Student: The target is Plasmodium LSm8, a U6 snRNA-associated Sm-like protein. Its surface mixes greasy side chains with charges and backbone groups that need hydrogen-bond partners. How can a binder cover the greasy parts without leaving the polar ones unsatisfied?

The target sequence is: MTSINIESYLENEILVITNDSRIFTGKLKGFDQTTNIILGNCYERIYKESLEKISLGLYIIRGDTVTLIGEIDEDVDKNILHHKIKPETLKPIVH

The starting 65-residue minibinder is: MEKFYLRYVYLKIKDKGLFRFDIYFDENNLIYFVDIIDKNGKIIKRIVLKDGDGKYNPNIIIDLN

Co-folded model of the target and the binder:
């Protein structure tokens, strides 16, 4: 059992990261007990010099590739920087 | 040391609130790891992705318990 409450994300806009480093967003339309996911109006995010989005429409993500799921807020997301940021340009990592 | 490129997103985790996810990409645009950052700027979890094996991180849905 890989996850807890994916059902709570139904009809919400979610972001999914897969173990081959691909990133998808879309509305959660369906899932099963192995975390196979159906996304409506799915986009794949490609982070080159800036964020590029490729429309995939209705898309199925295999559950065995899913690494990370969370609900995305489009208003918050469009107000952040999506360009390449070098770690040395942020605060030093001090932990 | 290899250079890494940072991107971030904000994601809402059910019943936990909003978190910043710092995504570290290598020179080939593969994700090396993701740090989950709380409202105080503290890294509360690091998720490491491993290329070509998948054995360590096959199915991680965020559990911030």
């Amino acid at each position: 059992m890989t996850s807890i409450n994916i059902e709570s994300y139904l009809e919400n806009e979610i972001l999914v990261i897969t173990n081959d480093s691909r990133i998808f967003t879309g509305k959660l339309k369906g899932f099963d007990q192995t975390t196979n996911i159906i996304l409506g109006n799915c986009y794949e995010r490609i982070y080159k010099e800036s964020l590029e989005k490729i429309s995939l429409g209705l898309y199925i993500i295999r559950g065995d590739t899913v690494t990370l799921i969370g609900e995305i807020d489009e208003d918050v997301d469009k107000n952040i920087l999506h360009h390449k940021i070098k770690p040395e340009t942020l605060k030093p990592i001090v932990h | 040391m290899e250079k890494f490129y940072l991107r971030y997103v904000y994601l809402k985790i059910k019943d936990k609130g909003l978190f910043r996810f710092d995504i570290y990409f290598d020179e080939n645009n593969l994700i090396y790891f993701v740090d989950i950052i709380d409202k105080n700027g503290k890294i509360i979890k690091r998720i490491v992705l491993k290329d070509g094996d998948g054995k360590y991180n096959p199915n991680i849905i965020i559990d911030l318990n």

Tutor: We can follow mutations that a script makes to the binder, comparing each variant with the running best. Every structure and binding outcome here is a computed prediction, untested by experiment.

Student: Step 1 is Y10->F/L11->R/I13->Q, in the binder's first strand. Y10 rests on target V76 and I80, L11 on target L15, G70 and I72, and I13 grazes target Y9 and I69. Is my colleague right to expect poorer binding?

Tutor: Yes, it is predicted to be worse, and no reliable pose emerges. Arginine may be costly in leucine's hydrophobic site, though the three mutations cannot be separated.

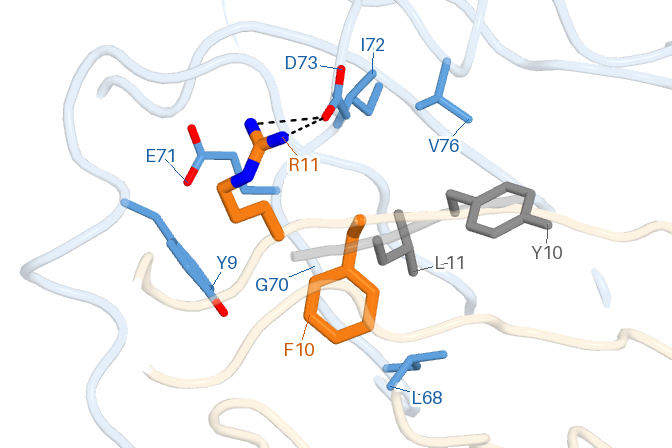
Y10->F/L11->R near target G70, I72 and V76, with old side chains gray, new ones orange and target residues blue. Throughout, dashed lines are the polar contacts of just the one model drawn; the discussion ignores those that don't recur across predictions.

Student: Step 2 is Y5->M/Y10->H/I60->W. Y5 contacts target K84, Y10 contacts target V76 and I80, and I60, in strand five, skims target V66 through L68. Better, worse or the same?

Tutor: Far worse, by prediction. With no dependable pose, contacts cannot tell us why.

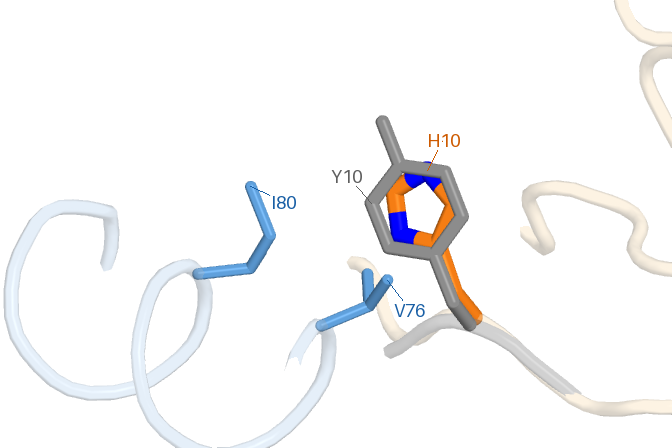
Y10->H beside target V76 and I80.

Student: Step 3 is L30->Q/I61->L/I62->V. Loop residue L30 brushes target S21, while I61 and I62 in strand five meet target T35 and L68. Predict the consequence for engagement.

Tutor: Probably much weaker engagement. The binder cannot be placed with confidence, so the cause stays open.

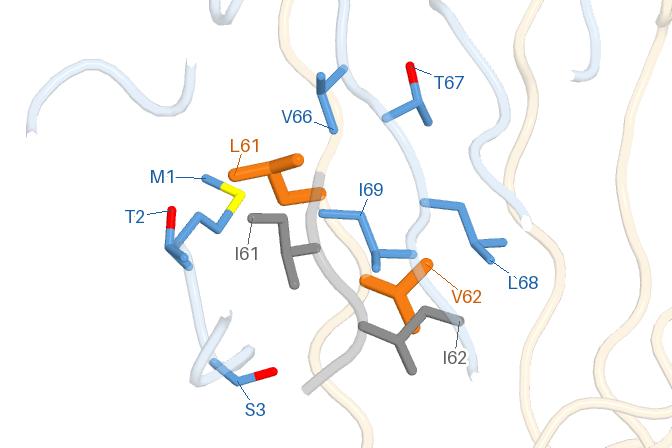
I61->L/I62->V near target V66, T67, L68 and I69.

Student: Step 4 is K14->Y. This loop lysine lies against target S8 and makes a backbone hydrogen bond to target Y9. Would ordering the variant give me a better binder?

Tutor: Yes, a better one is predicted, and it becomes the running best. Tyrosine keeps both interactions and adds packing against target N5 and Y9. Its broad ring probably covers this helical patch better than a flexible lysine.

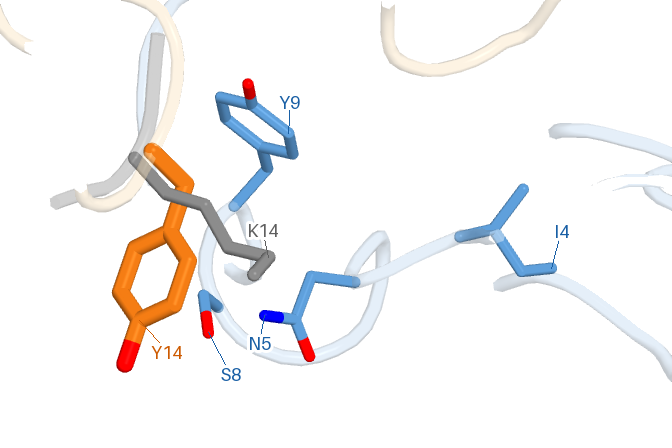
K14->Y beside target I4, N5, S8 and Y9.

Student: Step 5 is F4->M/L49->F/N59->P, all in loops. F4 grazes target P87, L49 contacts target T67, and N59 pairs its backbone with target T67 and L68. What would you anticipate?

Tutor: A large predicted improvement, so all three carry forward. In a shifted pose, M4 meets target P87, F49 covers target I17, N19 and T67, and P59 sits on target N19 and T67. Binder N57 also gains a hydrogen bond to target N19. Broader packing may outweigh the lost backbone pairing, but no single mutation can claim the credit.

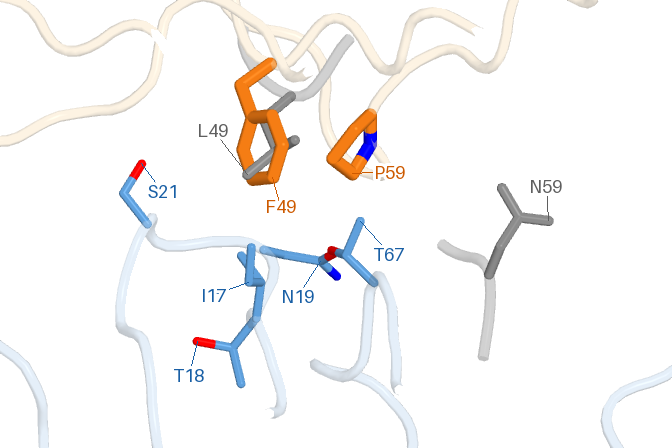
L49->F/N59->P near target I17, N19 and T67.

Student: Step 6 is F25->L, in strand two, where phenylalanine leans on target Y47. My colleague expects weaker binding. Do you agree?

Tutor: No, predicted binding is comparable. Leucine also reaches target Y47, suggesting that this contact needs no ring on the binder. The running best keeps F25.

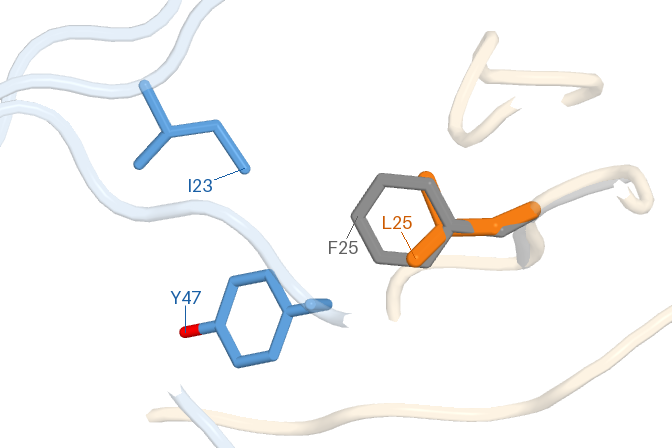
F25->L beside target I23 and Y47.

Student: Step 7 is V9->I/K12->A/P59->N. V9 touches target L15, K12 packs and pairs backbones with target E71, and P59 contacts target N19 and T67. Is it better, worse or unchanged?

Tutor: Much worse in the prediction, with no trustworthy pose. Trimming lysine and losing proline's rigidity could both contribute.

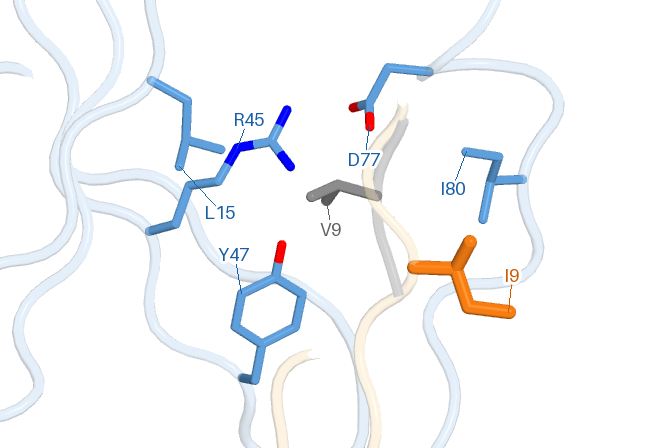
V9->I laid onto the earlier pose, near target L15, Y47 and I80.

Student: Step 8 is K3->H/L11->K/I13->A. K3 sits near the like charge of target K86, L11 nestles among target L15, G70 and I72, and I13 skims target Y9, I69 and G70. What happens to engagement?

Tutor: It is predicted to weaken greatly. H3 makes only glancing contact and A13 none that lasts. K11 forms a salt bridge with target E71, but the pose shifts and binder L6 loses its backbone bond to target I85. The new charge pair apparently cannot repay the lost packing and pairing.

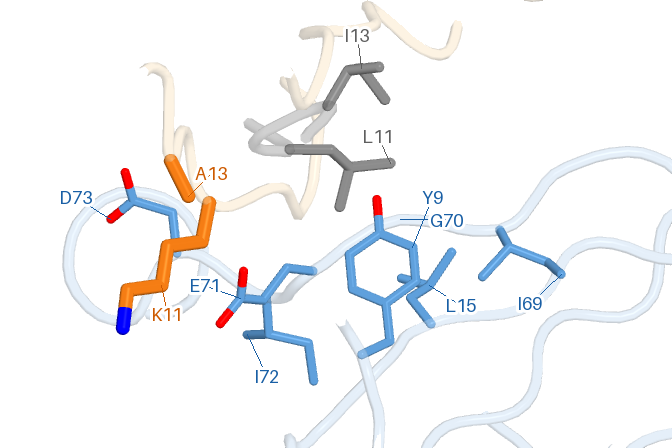
L11->K/I13->A near target L15, G70, E71 and I72.

Student: Step 9 is L6->V/R7->L/F21->I. L6 packs and pairs backbones with target I85. R7 contacts target Y47, H83 and K84 and hydrogen-bonds to the target backbone at K48, H82 and H83. F21, in strand two, rests on target L68. Would this be a better binder to order?

Tutor: Yes, by prediction, and it becomes the running best. V6 keeps the backbone bond and adds target P87, L7 lies against target Y47 and H82, and I21 only brushes target L68. Binder K12 now reaches target D73. Valine's preference for strands may help, and arginine's bonds may have been worth little in competition with water, but neither effect is isolated.

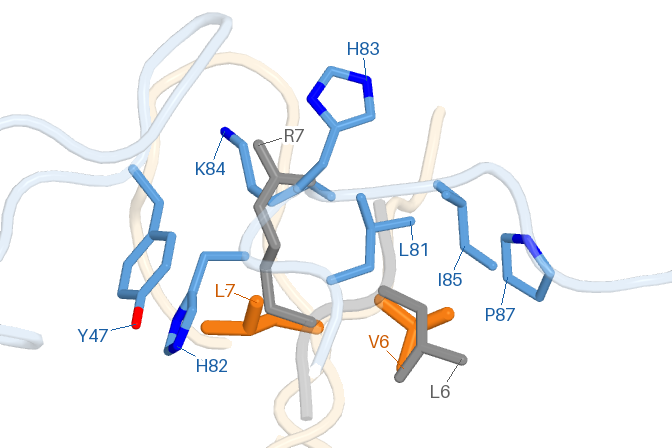
L6->V/R7->L near target Y47, H82, I85 and P87.

Student: Step 10 is Y5->V/V6->M/Y8->L. Y5 spans target K84 through K86, V6 holds target I85 and P87, and Y8 touches target I85. What do you expect?

Tutor: A decline in predicted binding. M6 preserves valine's contacts, but V5 reaches only target K84, and L8 merely grazes target I80. Losing the two rings' coverage is a plausible cause.

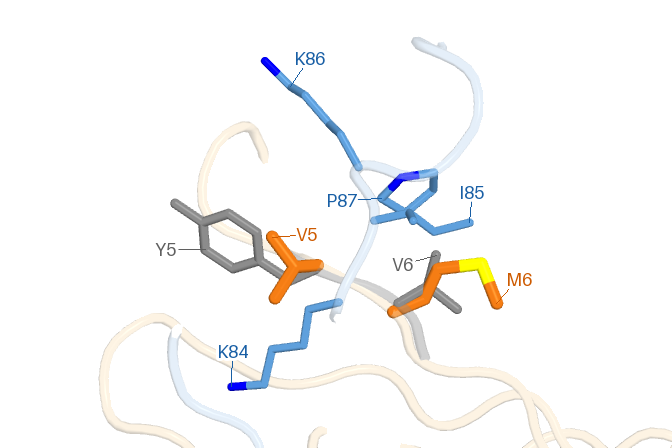
Y5->V/V6->M beside target K84, I85, K86 and P87.

Student: Step 11 is K12->L/I23->L/F25->Y. K12 pairs with target E71 and forms a salt bridge with target D73. Binder I23 and F25 contact target I17 and K84, respectively. Is binding poorer, as my colleague thinks?

Tutor: Yes, far poorer as modelled. L12 keeps the backbone bond but loses the salt bridge, while L23 moves to target I23 and Y25 to target Y47. The shifted pose also breaks binder V6's bond to target I85, so several losses may add up.

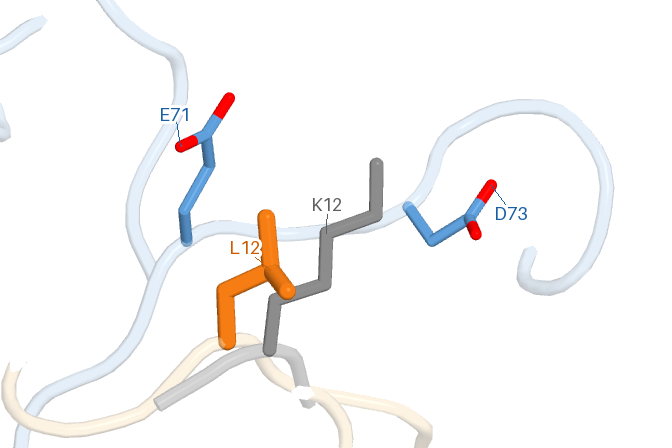
K12->L beside target E71 and D73.

Student: Step 12 is Y5->L alone, replacing the ring along target K84, I85 and K86. How does it compare with the running best?

Tutor: It is predicted to be far worse. L5 meets target Y47 and L81 instead. Binder E2 gains backbone pairing with target K86, while binder V6 loses its own with target I85. Tyrosine seems to help keep this strand aligned.

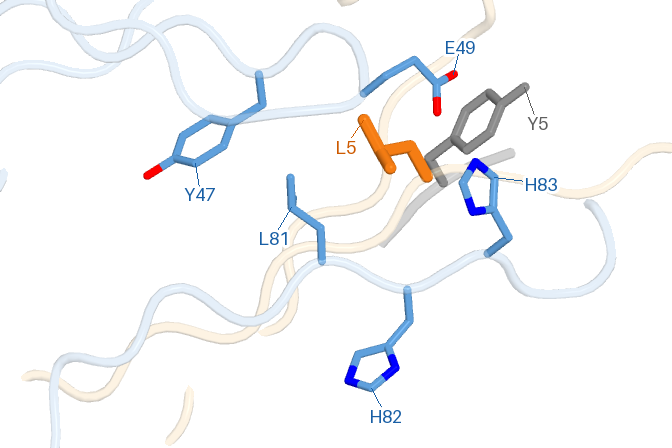
Y5->L with the old binder laid onto the new pose, near target Y47 and L81.

Student: Step 13 is F49->L, where phenylalanine covers target N19 and T67. What is your prediction for engagement?

Tutor: Probably far weaker. Leucine holds only target N19, the pose moves, and binder V6 leaves target I85. Since this reverses one mutation from step 5, it suggests that the ring helps seat the present binder.

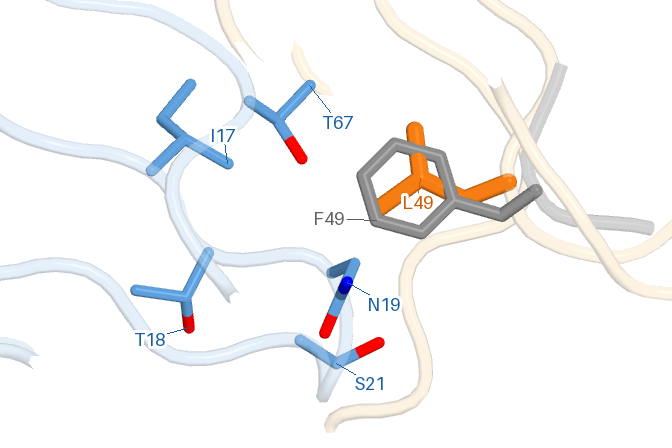
F49->L near target I17, N19 and T67.

Student: Step 14 is M4->E/I31->V/I47->V. M4 now just skims target I85 through P87, loop residue I31 packs and hydrogen-bonds with target S21, and I47 in strand four contacts target T67 and L68. Would ordering it get me something better?

Tutor: No, a much worse binder is predicted. E4 and V31 retain the earlier contacts, but V47 scarcely reaches target T67. The pose shifts, and binder N57 loses its bond to target N19. Shortening residue 47 is a reasonable suspect, though unproven.

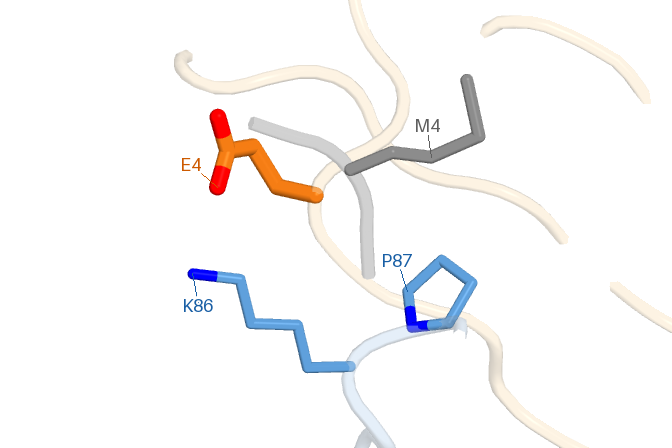
M4->E beside target K86 and P87.

Student: Step 15 is Y10->H/I13->V/F49->V. Y10 rests on target V76 and I80, I13 brushes target Y9 and I69, and F49 covers target N19 and T67. What outcome would you anticipate?

Tutor: A steep predicted decline. In the altered pose, H10 keeps its packing and adds a backbone bond to target D73, but V13 has no stable contact and V49 only grazes target T18 and N19. Losing F49 may matter most, given step 13.

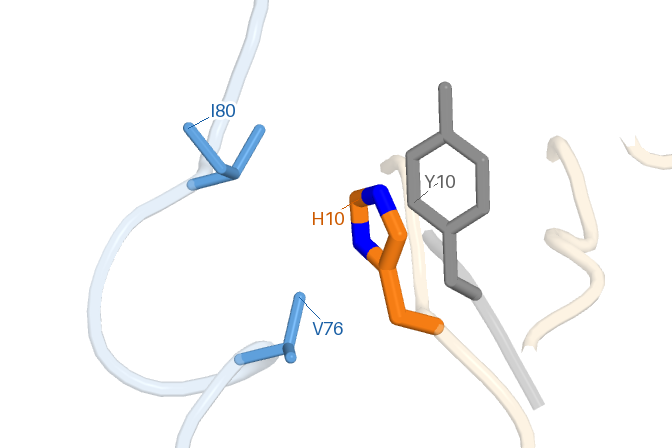
Y10->H beside target V76 and I80.

Student: Step 16 is F49->S, again at target N19 and T67. My colleague suspects poorer binding. Your opinion?

Tutor: The prediction agrees, by a wide margin. Serine hardly reaches target N19, and binder N57 and P59 lose hold of it as the pose moves. Like leucine and valine, serine probably offers too little surface here.

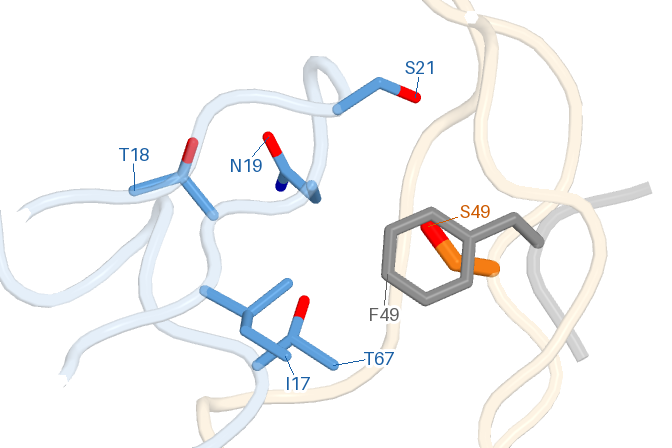
F49->S near target I17, N19 and T67.

Student: Step 17 is V6->P/N29->G/L30->K. V6 pairs with target I85 and touches target P87, N29 hydrogen-bonds to target K84, and L30 skims target D20 and S21. Better, worse or the same?

Tutor: Far worse, as computed. The pose shifts, leaving P6 only brushing target K84, G29 target Y47, and K30 target D20 and S21. Proline lacks the amide hydrogen that leucine, valine and methionine offer for strand pairing, which probably contributes.

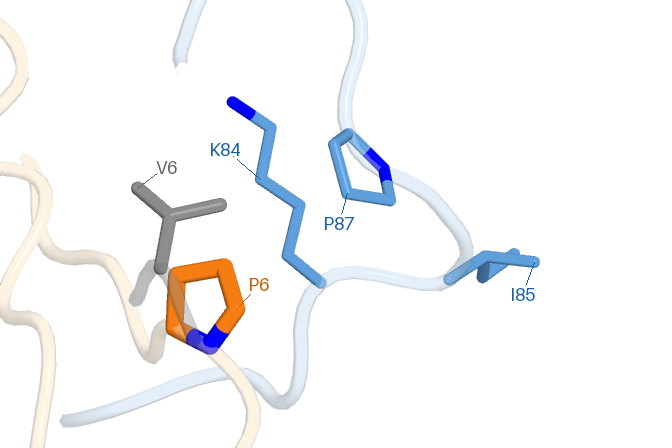
V6->P beside target K84, I85 and P87.

Student: Step 18 is K12->E. Lysine lies against target E71 and D73, with a backbone bond to the first and a salt bridge to the second. Predict the effect on engagement.

Tutor: Probably weaker engagement. The backbone bond survives, but the packing and salt bridge go. Glutamate is likely repelled by those two acidic neighbors.

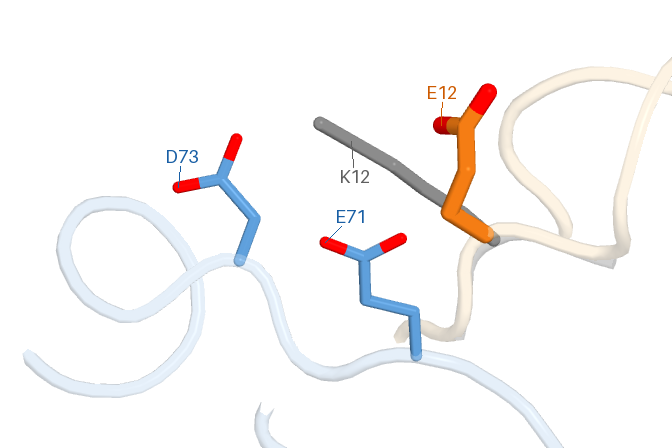
K12->E beside target E71 and D73.

Student: Step 19 is Y14->P/Y24->N/I31->M. Y14 covers target S8 and Y9, Y24 in strand two meets target P87, and I31 holds target S21. Would I be ordering a better binder?

Tutor: No, it is expected to be far worse, and no credible pose appears. Removing two aromatic contacts may be responsible, but there are no new contacts to check that against.

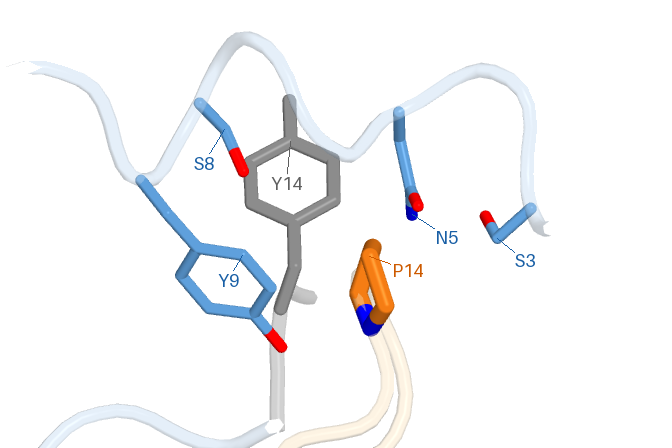
Y14->P laid onto the earlier pose, near target N5, S8 and Y9.

Student: Which design is best overall?

Tutor: The one from step 9, predicted to be far better than the start, with a confidently modelled interface. It carries F4->M/L6->V/R7->L/K14->Y/F21->I/L49->F/N59->P.

Its sequence is: MEKMYVLYVYLKIYDKGLFRIDIYFDENNLIYFVDIIDKNGKIIKRIVFKDGDGKYNPPIIIDLN

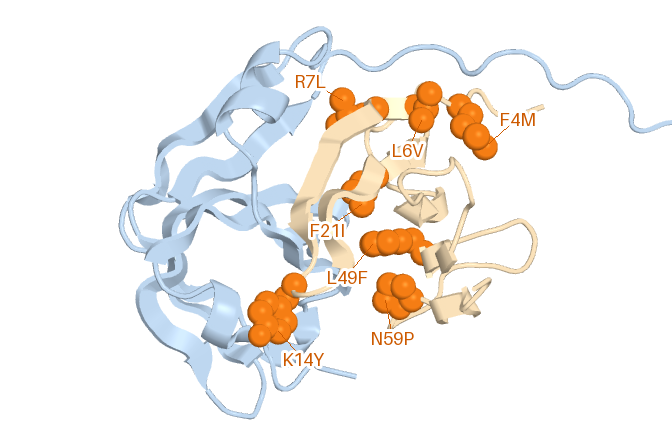
The final complex, with the target pale blue, the binder pale orange and side chains that differ from the start as orange spheres.

Student: So what does this target want from a binder?

Tutor: The predictions favor a first strand held by backbone bonds from binder position 6 to target I85 and from position 12 to target E71. Single mutations support three aromatic binder residues: Y5 along target K84 through K86, Y14 on target S8 and Y9, and F49 over target N19 and T67. They also favor lysine over glutamate at position 12, beside target D73.

Evidence from combined mutations is less certain, but fits hydrophobic binder residues at 7, 11 and 47, tyrosine at 10 and proline at 59. Position 25 accepts leucine or phenylalanine. The predictions argue against replacing the three rings with smaller side chains or putting an acid at 12 and, more tentatively, against a positive charge at 11 or proline at 6.